# Designing a minibinder against a DinB-like domain-containing protein

The target, a DinB-like domain-containing protein: MDTFVNDKFYETRDQLFEEITLLSDAQFNRKPDKDKWSIAQVCHHLVLLDERVITVISSGLKKLDSTQNERKEIHTILLDRTKKFIAPEMIEPSIEPFEVEQMLNMLNESRKELMRFLSTIEDESILAKKSVMHPALGELSLDQWIELIYLHEQRHISQIKEIKLLCEIEK

The starting binder: QRFFEGWSEEDQEKFMSNFFKQFLEDNGMTPEEFRERYAKDPDFRDRYMREAYQWFMEFYPFLFADQ

The two are predicted to dock like this:
């Protein structure tokens, strides 16, 4: 995997852990509102994304090369938190509480499997030639699906910082 | 479908438009063939909507869920 991309994965994950590692379990599971996610739920969502994106990229690697070459402006879209999609109740993260240490282990394990999967891609030049349809962004090349992983995590780091303010968490 | 509760009309249209393109590709179908079959075959309409829901459930995590 490209050294720049690998640095982004590690830098972003370090920023996530900086926000959550010192929280008490009570702070970690506190919801700012009955209709909003706790920090624990945001982190569990990130675990599920790491697991699901392997399937998406795997399926894209099996496709014929895409005829569309347009790169999408995903950086701007993902970092703009003024546009939000409401989750249906049936897709929401687990309502059971998580210990911080438990979630750190889950995050590490899902990311380890993702990085292992990405390392199996021998010819990285095909990543720009193959695509999978994204429901909001349209046809998205696999190299941009990979960028989406850390950009989406950055978006959720901003959400976690917002939860801390709403819940009056100083750390 | 009711899974769009709370979504803007624009976002619903974008989602369904992207699903439509994916559906046509997966089924090797032109828009004209789709239109003819959708008009004539209620089982096809039901299948289409079920697959839209399944696609929503599969790809929802990537829709920047932010609650």
């Amino acid at each position: 995997m490209d050294t720049f991309v690998n640095d982004k994965f590690y830098e972003t994950r370090d920023q996530l852990f900086e926000e959550i590692t010192l929280l008490s379990d009570a702070q970690f599971n506190r919801k700012p509102d009955k209709d909003k996610w706790s920090i624990a739920q945001v982190c569990h969502h990130l675990v599920l994304l790491d697991e699901r994106v392997i399937t998406v990229i795997s399926s894209g690697l099996k496709k014929l090369d895409s005829t569309q070459n347009e790169r999408k402006e995903i950086h701007t879209i993902l970092l703009d938190r003024t546009k939000k999609f409401i989750a249906p109740e049936m897709i929401e993260p687990s309502i059971e509480p998580f210990e911080v240490e438990q979630m750190l282990n889950m995050l590490n394990e899902s990311r380890k499997e993702l990085m292992r999967f990405l390392s199996t891609i021998e010819d990285e030049s095909i990543l720009a030639k193959k695509s999978v349809m994204h429901p909001a962004l349209g046809e998205l090349s696999l190299d941009q699906w990979i960028e989406l992983i850390y950009l989406h995590e950055q978006r959720h780091i901003s959400q976690i910082k917002e939860i801390k303010l709403l819940c009056e968490i100083e750390k | 479908q009711r899974f769009f509760e709370g979504w803007s009309e624009e976002d619903q249209e974008k989602f369904m438009s992207n699903f439509f393109k994916q559906f046509l590709e997966d089924n090797g179908m032109t828009p004209e063939e789709f239109r003819e079959r959708y008009a004539k075959d209620p089982d096809f309409r039901d299948r289409y909507m079920r697959e839209a829901y399944q696609w929503f459930m599969e790809f929802y995590p990537f829709l920047f869920a932010d609650q």

Every structure and effect on binding described here is a computed estimate, presumably reasonable but never measured.

## Helix 3 and the C-terminal tail

Step 1 makes two substitutions in the binder, Pro61→Gln and Gln67→His. Pro61, late in helix 3, rests against target Leu49, while Gln67 lies on target Trp37, their backbones hydrogen-bonded. Carrying both, the binder is predicted to interact more weakly than the starting design, which remains the incumbent, or best so far. The variant cannot be placed reliably on the target, so contacts cannot explain the loss.

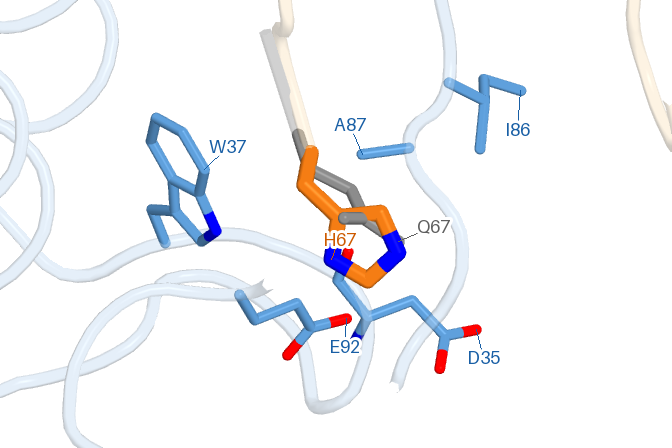
Gln67→His is shown with the old side chain gray, the new one orange, and target residues including Asp35, Trp37 and Ala87 blue. Dashes in these pictures mark polar contacts in a single prediction; some don't hold up in repeat predictions, and the text doesn't count them.

Step 2 pairs Asp11→Asn with Tyr60→Ser. Asp11, in helix 1, touches target Phe85; Tyr60 covers target Ala87, Pro88 and Ile91 and hydrogen-bonds to the Ala87 backbone. In a word, the prediction is better, and both are kept. Asn11 stays on Phe85 and Ser60 retains only Pro88, while binder Pro61 moves from target Leu49 to Ile91 and binder Ala65 reaches Ala87. A small residue at 60 may let its neighbors settle, though neither substitution is tested alone.

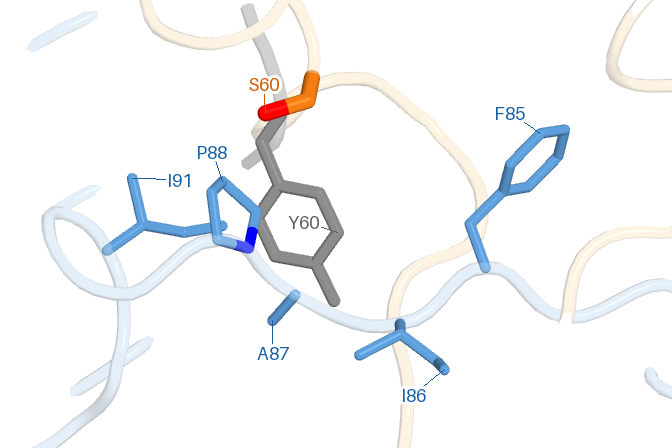
Tyr60→Ser is shown beside target Ala87, Pro88 and Ile91.

Step 3 tries Trp7→Val and Ala65→Lys, at loop positions that touch target Phe85 and Ala87, respectively. Evaluated for its computed effect on binding, the pair is strongly unfavorable. No dependable bound arrangement emerges. Losing an aromatic ring and bringing a charge to a nonpolar patch are both plausible causes.

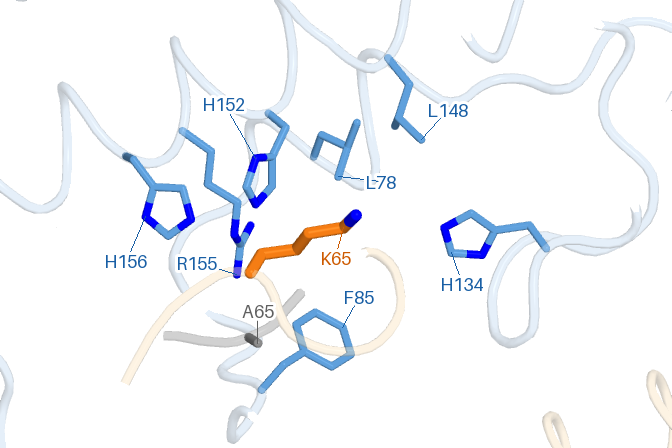
Ala65→Lys is shown with target residues including Phe85, His152 and Arg155.

Step 4 combines Glu10→Gln and Asp66→Trp. Glu10 grazes target Lys83; Asp66, in the tail, forms salt bridges with target Arg81 and Arg155 and leans on Lys84. The predicted affinity roughly equals that of the incumbent, which stays. Gln10 has no lasting contact, whereas Trp66 spreads across target Ile77, Leu78, Lys84, Phe85, Ala136, Leu137 and Arg155. The added packing may merely offset the lost salt bridges and the contacts surrendered by binder Ser60 and Pro61.

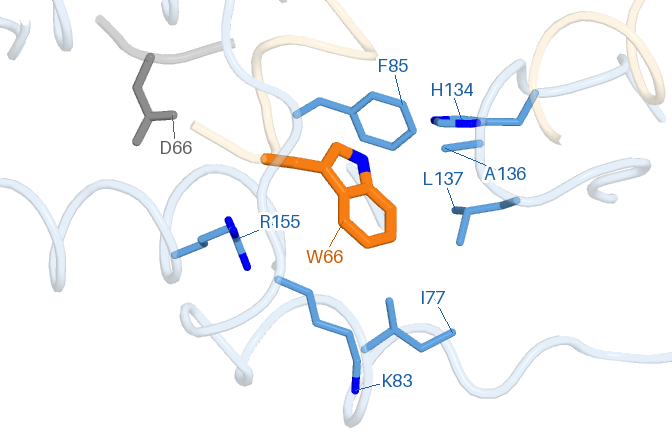
Asp66→Trp is shown near target Ile77, Phe85 and Arg155, with the old binder laid onto the new pose.

## The target loops around Ala136 and Phe85

Step 5 makes Lys14→Ile alone, where helix 1 meets target Ala136. Assessed against the target, the variant shows a predicted gain in affinity and becomes the incumbent. Ile14 touches the same alanine, whose methyl group probably suits a branched hydrocarbon better than a flexible, charged lysine.

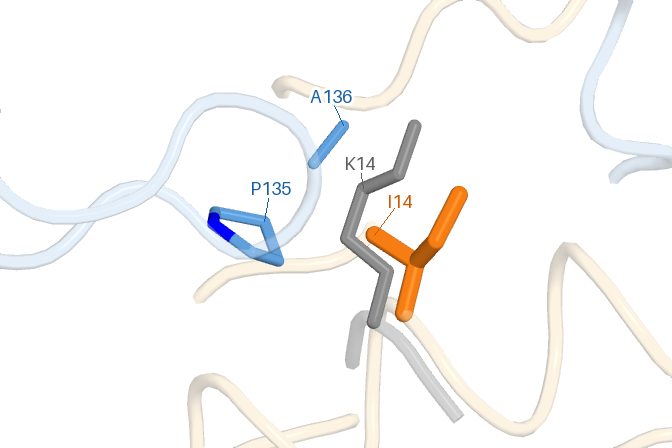
Lys14→Ile is shown beside target Pro135 and Ala136.

Step 6 introduces Ala65→Phe and Gln67→His in the tail, where the old residues touch target Ala87 and Trp37, respectively. With these, the binder forms a stronger modelled interaction than the incumbent, and both carry forward. Phe65 lies across target Phe85, Ile86, Ala87 and Ile91. His67 keeps the hold on Trp37 and adds hydrogen bonds to the target backbone at Asp35 and Ala87 and, through its own backbone, to target Gln159. Either the nonpolar burial or the new bonds could be responsible. Since His67 is acceptable here, suspicion for step 1 shifts toward Pro61→Gln.

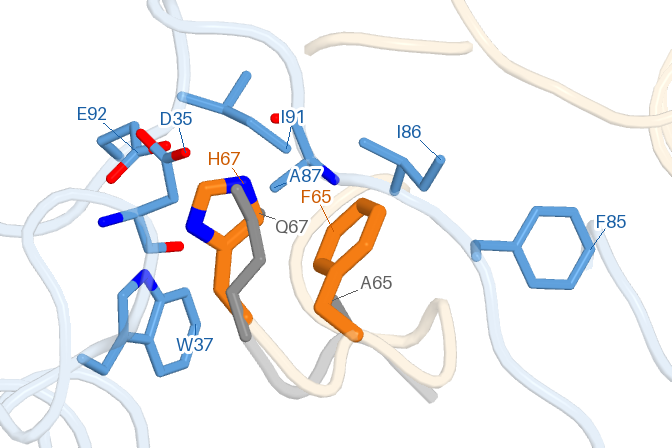
Ala65→Phe and Gln67→His are shown with target Asp35, Trp37, Phe85 and Ala87.

Step 7 tests Glu13→Gln and Ser60→Arg. Glu13 has no persistent partner, and Ser60 now touches target Ile91. The one-word forecast is worse. Gln13 remains unengaged and Arg60 still meets Ile91, but binder Trp7 loses target Ile86 and binder Tyr53 loses target Met90. As step 2 hinted, bulk at 60 may disturb the surrounding fit.

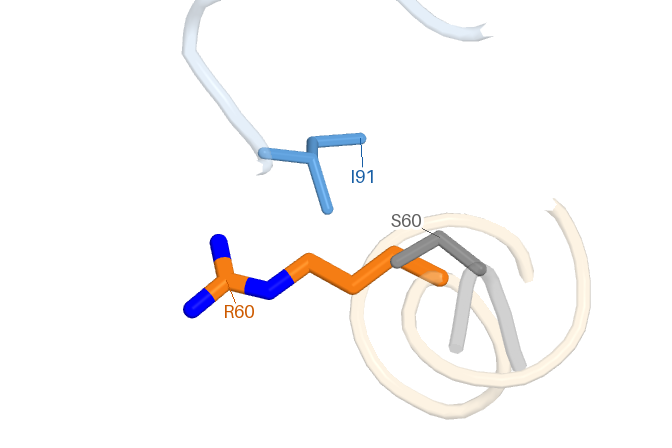
Ser60→Arg is shown next to target Ile91.

Step 8 makes Phe62→His and Phe65→Tyr. Phe62, at the end of helix 3, occupies a pocket of target Leu49, Arg52, Val53, Val56, His134 and Trp145; Phe65 covers the target's Phe85 loop. The call on predicted binding is strongly unfavorable. His62 retains most pocket contacts, and Tyr65 trades target Ile91 for Trp37 and Pro88. Both rings are more polar than before, so burying them probably costs more, though their shares cannot be separated.

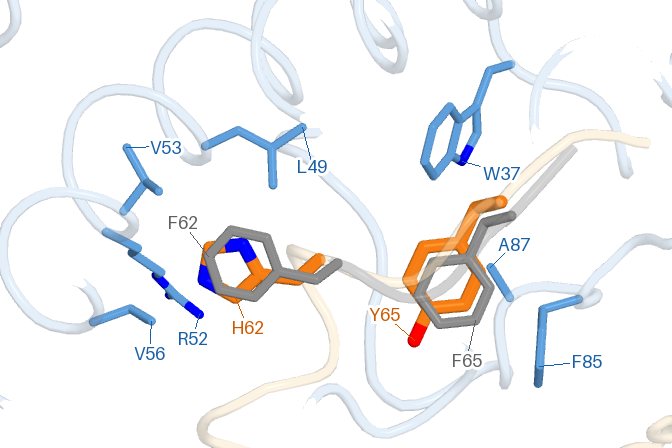
Phe62→His and Phe65→Tyr are shown with target Trp37, Leu49, Val56 and Phe85.

Step 9 brings Phe15→Met and Phe65→Leu. Phe15, in helix 1, sits on target Pro135, and Phe65 spans target Phe85 to Ala87 plus Ile91. The expected affinity trails the incumbent's. Met15 only brushes Pro135, Leu65 keeps just Ala87 and Ile91, and binder Ile14 leaves target Ala136. Broad rings seem to cover these loops better than aliphatic chains do.

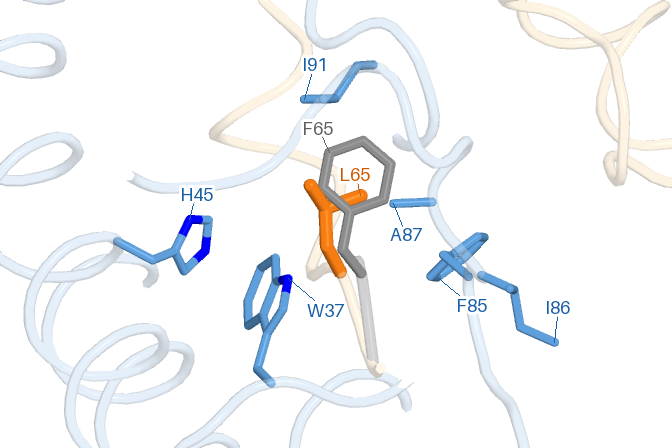
Phe65→Leu is shown with target Phe85, Ile86, Ala87 and Ile91.

Step 10 isolates Trp7→Met. Trp7 lies against target Phe85 and Ile86 and hydrogen-bonds to the Ile86 backbone. For this variant, the computed result is a loss in affinity. Met7 reaches only Phe85. Methionine, like valine in step 3, lacks the indole's wide face and NH donor, which likely matter here.

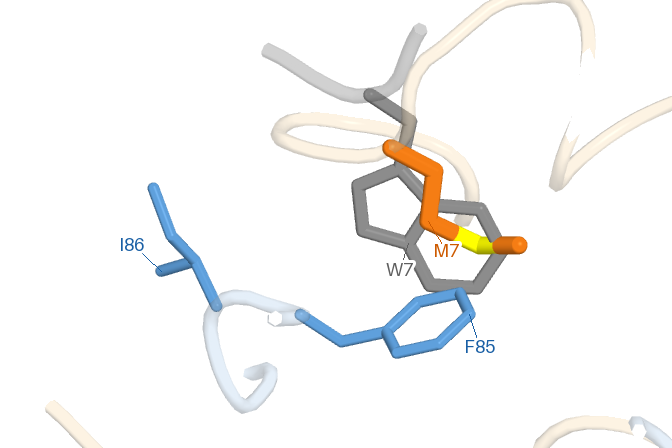
Trp7→Met is shown beside target Phe85 and Ile86.

## Target Pro135 and the neighboring pocket

Step 11 pairs Asn18→Gly with Glu58→Tyr. Asn18, in helix 1, contacts target Met133 and Pro135 and hydrogen-bonds to the backbone of His134 and Pro135; the Glu58 backbone, in helix 3, bonds to target Arg52. Carrying the pair, the binder is predicted to bind far more weakly than the incumbent. Its position becomes too uncertain to read contacts. Glycine removes the bonding amide and tends to destabilize helices, a plausible cause, but Tyr58 may contribute.

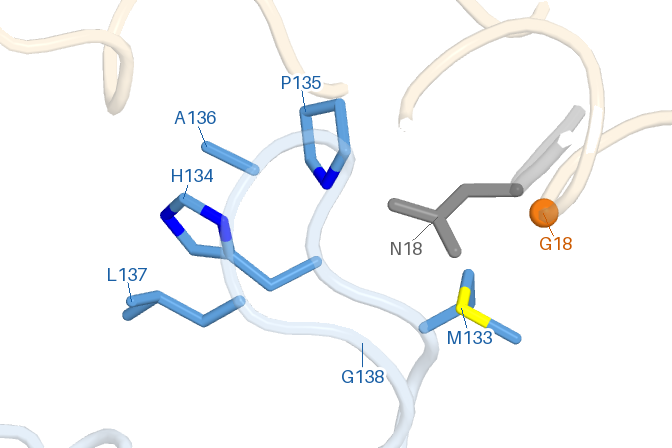
Asn18→Gly is shown with the target segment from Met133 to Gly138.

Step 12 makes only Phe62→Leu, at the residue filling the pocket between target Leu49, Val56 and Trp145. Summed up in a word, the prediction is worse. Leu62 touches only Leu49 and Trp145, while binder Leu63 and Phe64 lose target Phe85 and Ile77, respectively. Together with step 8, this suggests that the pocket needs both size and nonpolar character.

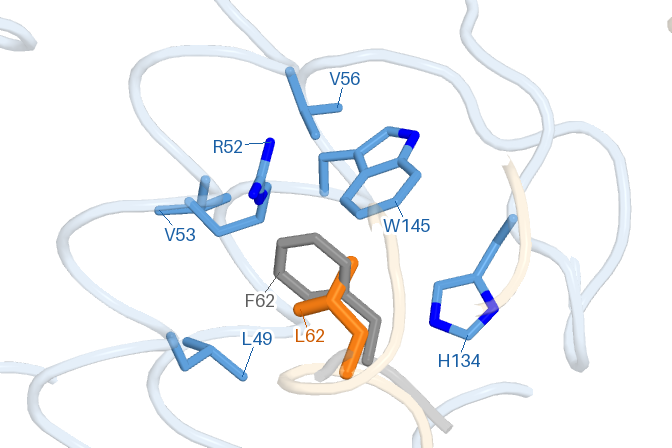
Phe62→Leu is shown among target Leu49, Arg52, Val53, Val56, His134 and Trp145.

Step 13 tries Lys21→Ile and Pro61→Gly. Lys21, in helix 1, rests on target Met133, and Pro61 now skims target His45, Leu49, Arg52 and His152. Judged on modelled binding, the pair is unfavorable. Ile21 keeps Met133 and Gly61 keeps most of the faint contacts, so contacts explain little. Proline's rigidity may help shape the backbone just before binder Phe62.

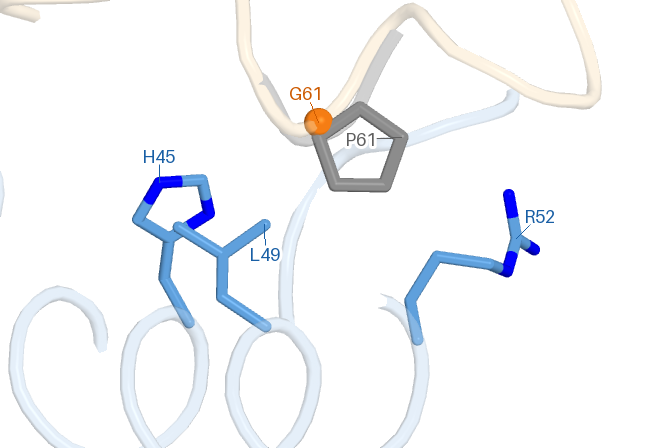
Pro61→Gly is shown near target His45, Leu49 and Arg52.

Step 14 combines Tyr53→Lys and Pro61→Tyr in helix 3. Tyr53 contacts target Met90, and Pro61 has the same glancing contacts as before. The predicted affinity falls short of the incumbent's. Lys53 finds no stable partner, although Tyr61 gains packing against target Leu48, Arg52 and Ile91. That gain apparently fails to repay the loss of the Met90 contact, the proline, or both.

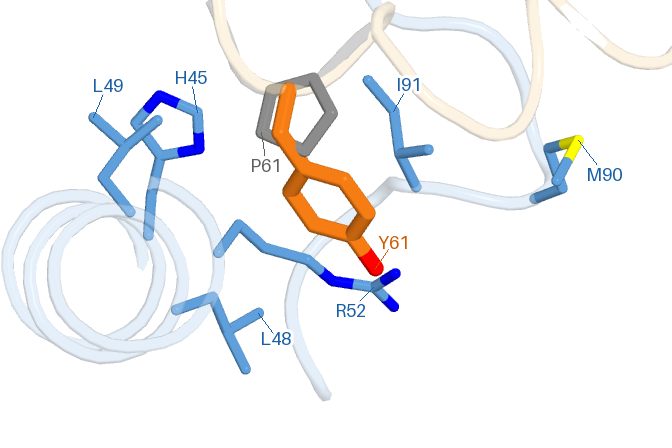
Pro61→Tyr is shown with target Leu48, Arg52 and Ile91.

Step 15 makes Glu58→Gln and Phe59→Ser. Glu58 bonds through its backbone to target Arg52, and Phe59 nestles among target Val56, Val132, Pro135 and Trp145. Against the target, the variant registers a predicted loss in affinity. Gln58 scarcely reaches Arg52, and Ser59 retains only Pro135. A small polar residue probably leaves this hydrophobic patch underfilled, though Gln58 may share the cost.

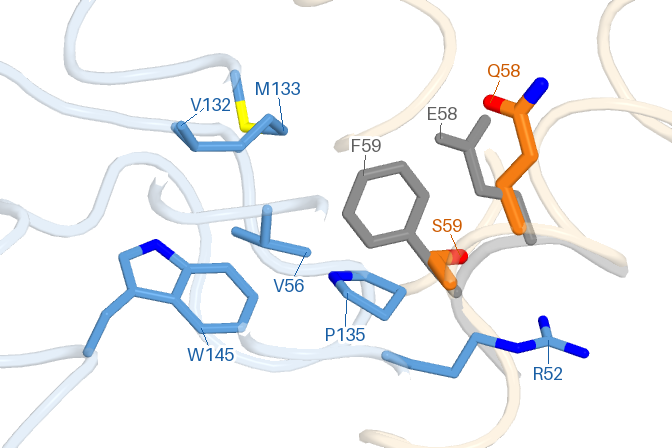
Phe59→Ser and Glu58→Gln are shown with target Arg52, Val56, Pro135 and Trp145.

Step 16 tests Glu9→Pro and Phe59→Met. Glu9, early in helix 1, has no regular target contact, and Phe59 fills the patch just described. With both, the binder's computed interaction is stronger than the incumbent's, and they are adopted. Pro9 stays off the interface; Met59 holds target Val56, Pro135 and Trp145 but drops Val132. The contacts do not explain the gain. Methionine may fit more comfortably, or proline may steady the start of the helix.

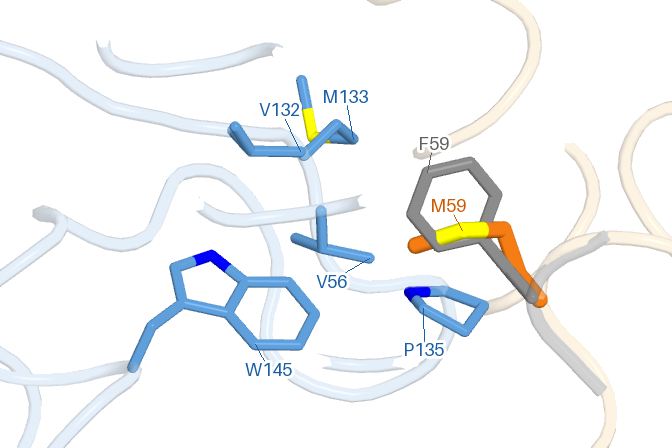
Phe59→Met is shown with target Val56, Val132, Pro135 and Trp145.

## Between the two target loops

Step 17 adds hydroxyl groups through Phe56→Tyr and Phe64→Tyr. Phe56 touches target Pro88; Phe64, in the tail, sits among target Leu78, His134, Ala136, Leu137 and Arg155, its backbone bonded to that of target Phe85. In a word, the expected outcome is worse. Tyr56 hydrogen-bonds to the Pro88 backbone and touches target Met90. Tyr64 relocates to target Trp37, His45 and Glu89, bonding to the backbone of Met90 and Ile91. Its original site may not accommodate a hydroxyl, although this substitution is not tested alone.

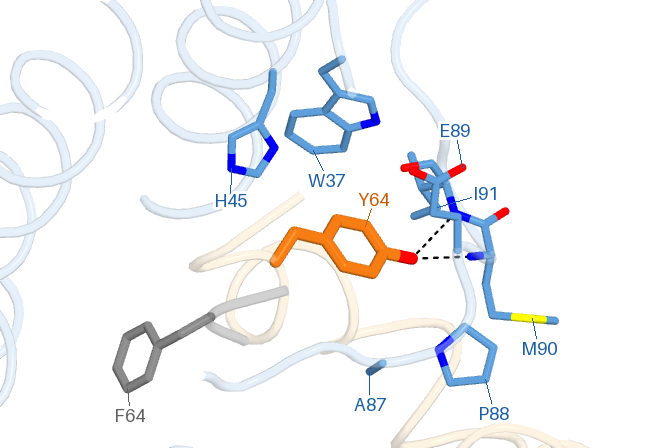
Phe64→Tyr is shown with target Trp37, His45, Glu89, Met90 and Ile91.

## The whole interface

The best design is the incumbent from step 16, predicted to bind far better than the start and modelled with a confident interface. It carries Glu9→Pro, Asp11→Asn, Lys14→Ile, Phe59→Met, Tyr60→Ser, Ala65→Phe and Gln67→His.

Its sequence: QRFFEGWSPENQEIFMSNFFKQFLEDNGMTPEEFRERYAKDPDFRDRYMREAYQWFMEMSPFLFFDH

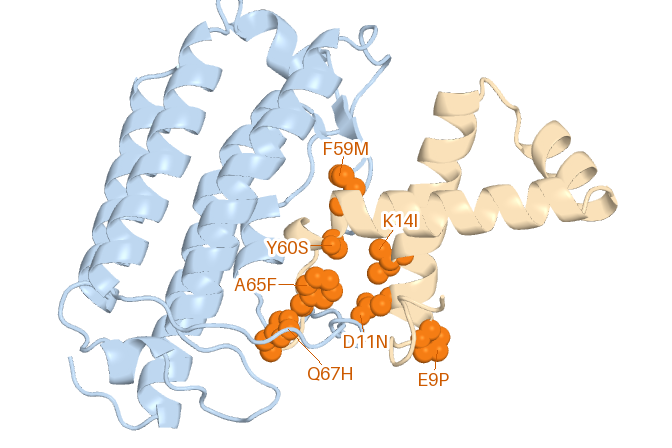
The final complex is shown with the target pale blue, the binder pale orange, and side chains that differ from the start as orange spheres.

The predictions favor a largely nonpolar interface, supported by hydrogen bonds to the backbone of the target's loops. Single substitutions give the firmest advice: use binder Phe62 for the pocket beside target Trp145, binder Trp7 for target Phe85 and Ile86, and a hydrophobic residue such as isoleucine at binder position 14, against target Ala136.

Paired substitutions more tentatively favor, in the binder, phenylalanines at 15, 64 and 65, a sizable nonpolar chain such as methionine at 59, a small residue at 60, proline at 61, and hydrogen-bonding asparagine at 18. They argue against shrinking the anchors at 7, 62 and 65 or putting polar groups at 59, 62, 64 and 65, even where the replacement still touches much of the target.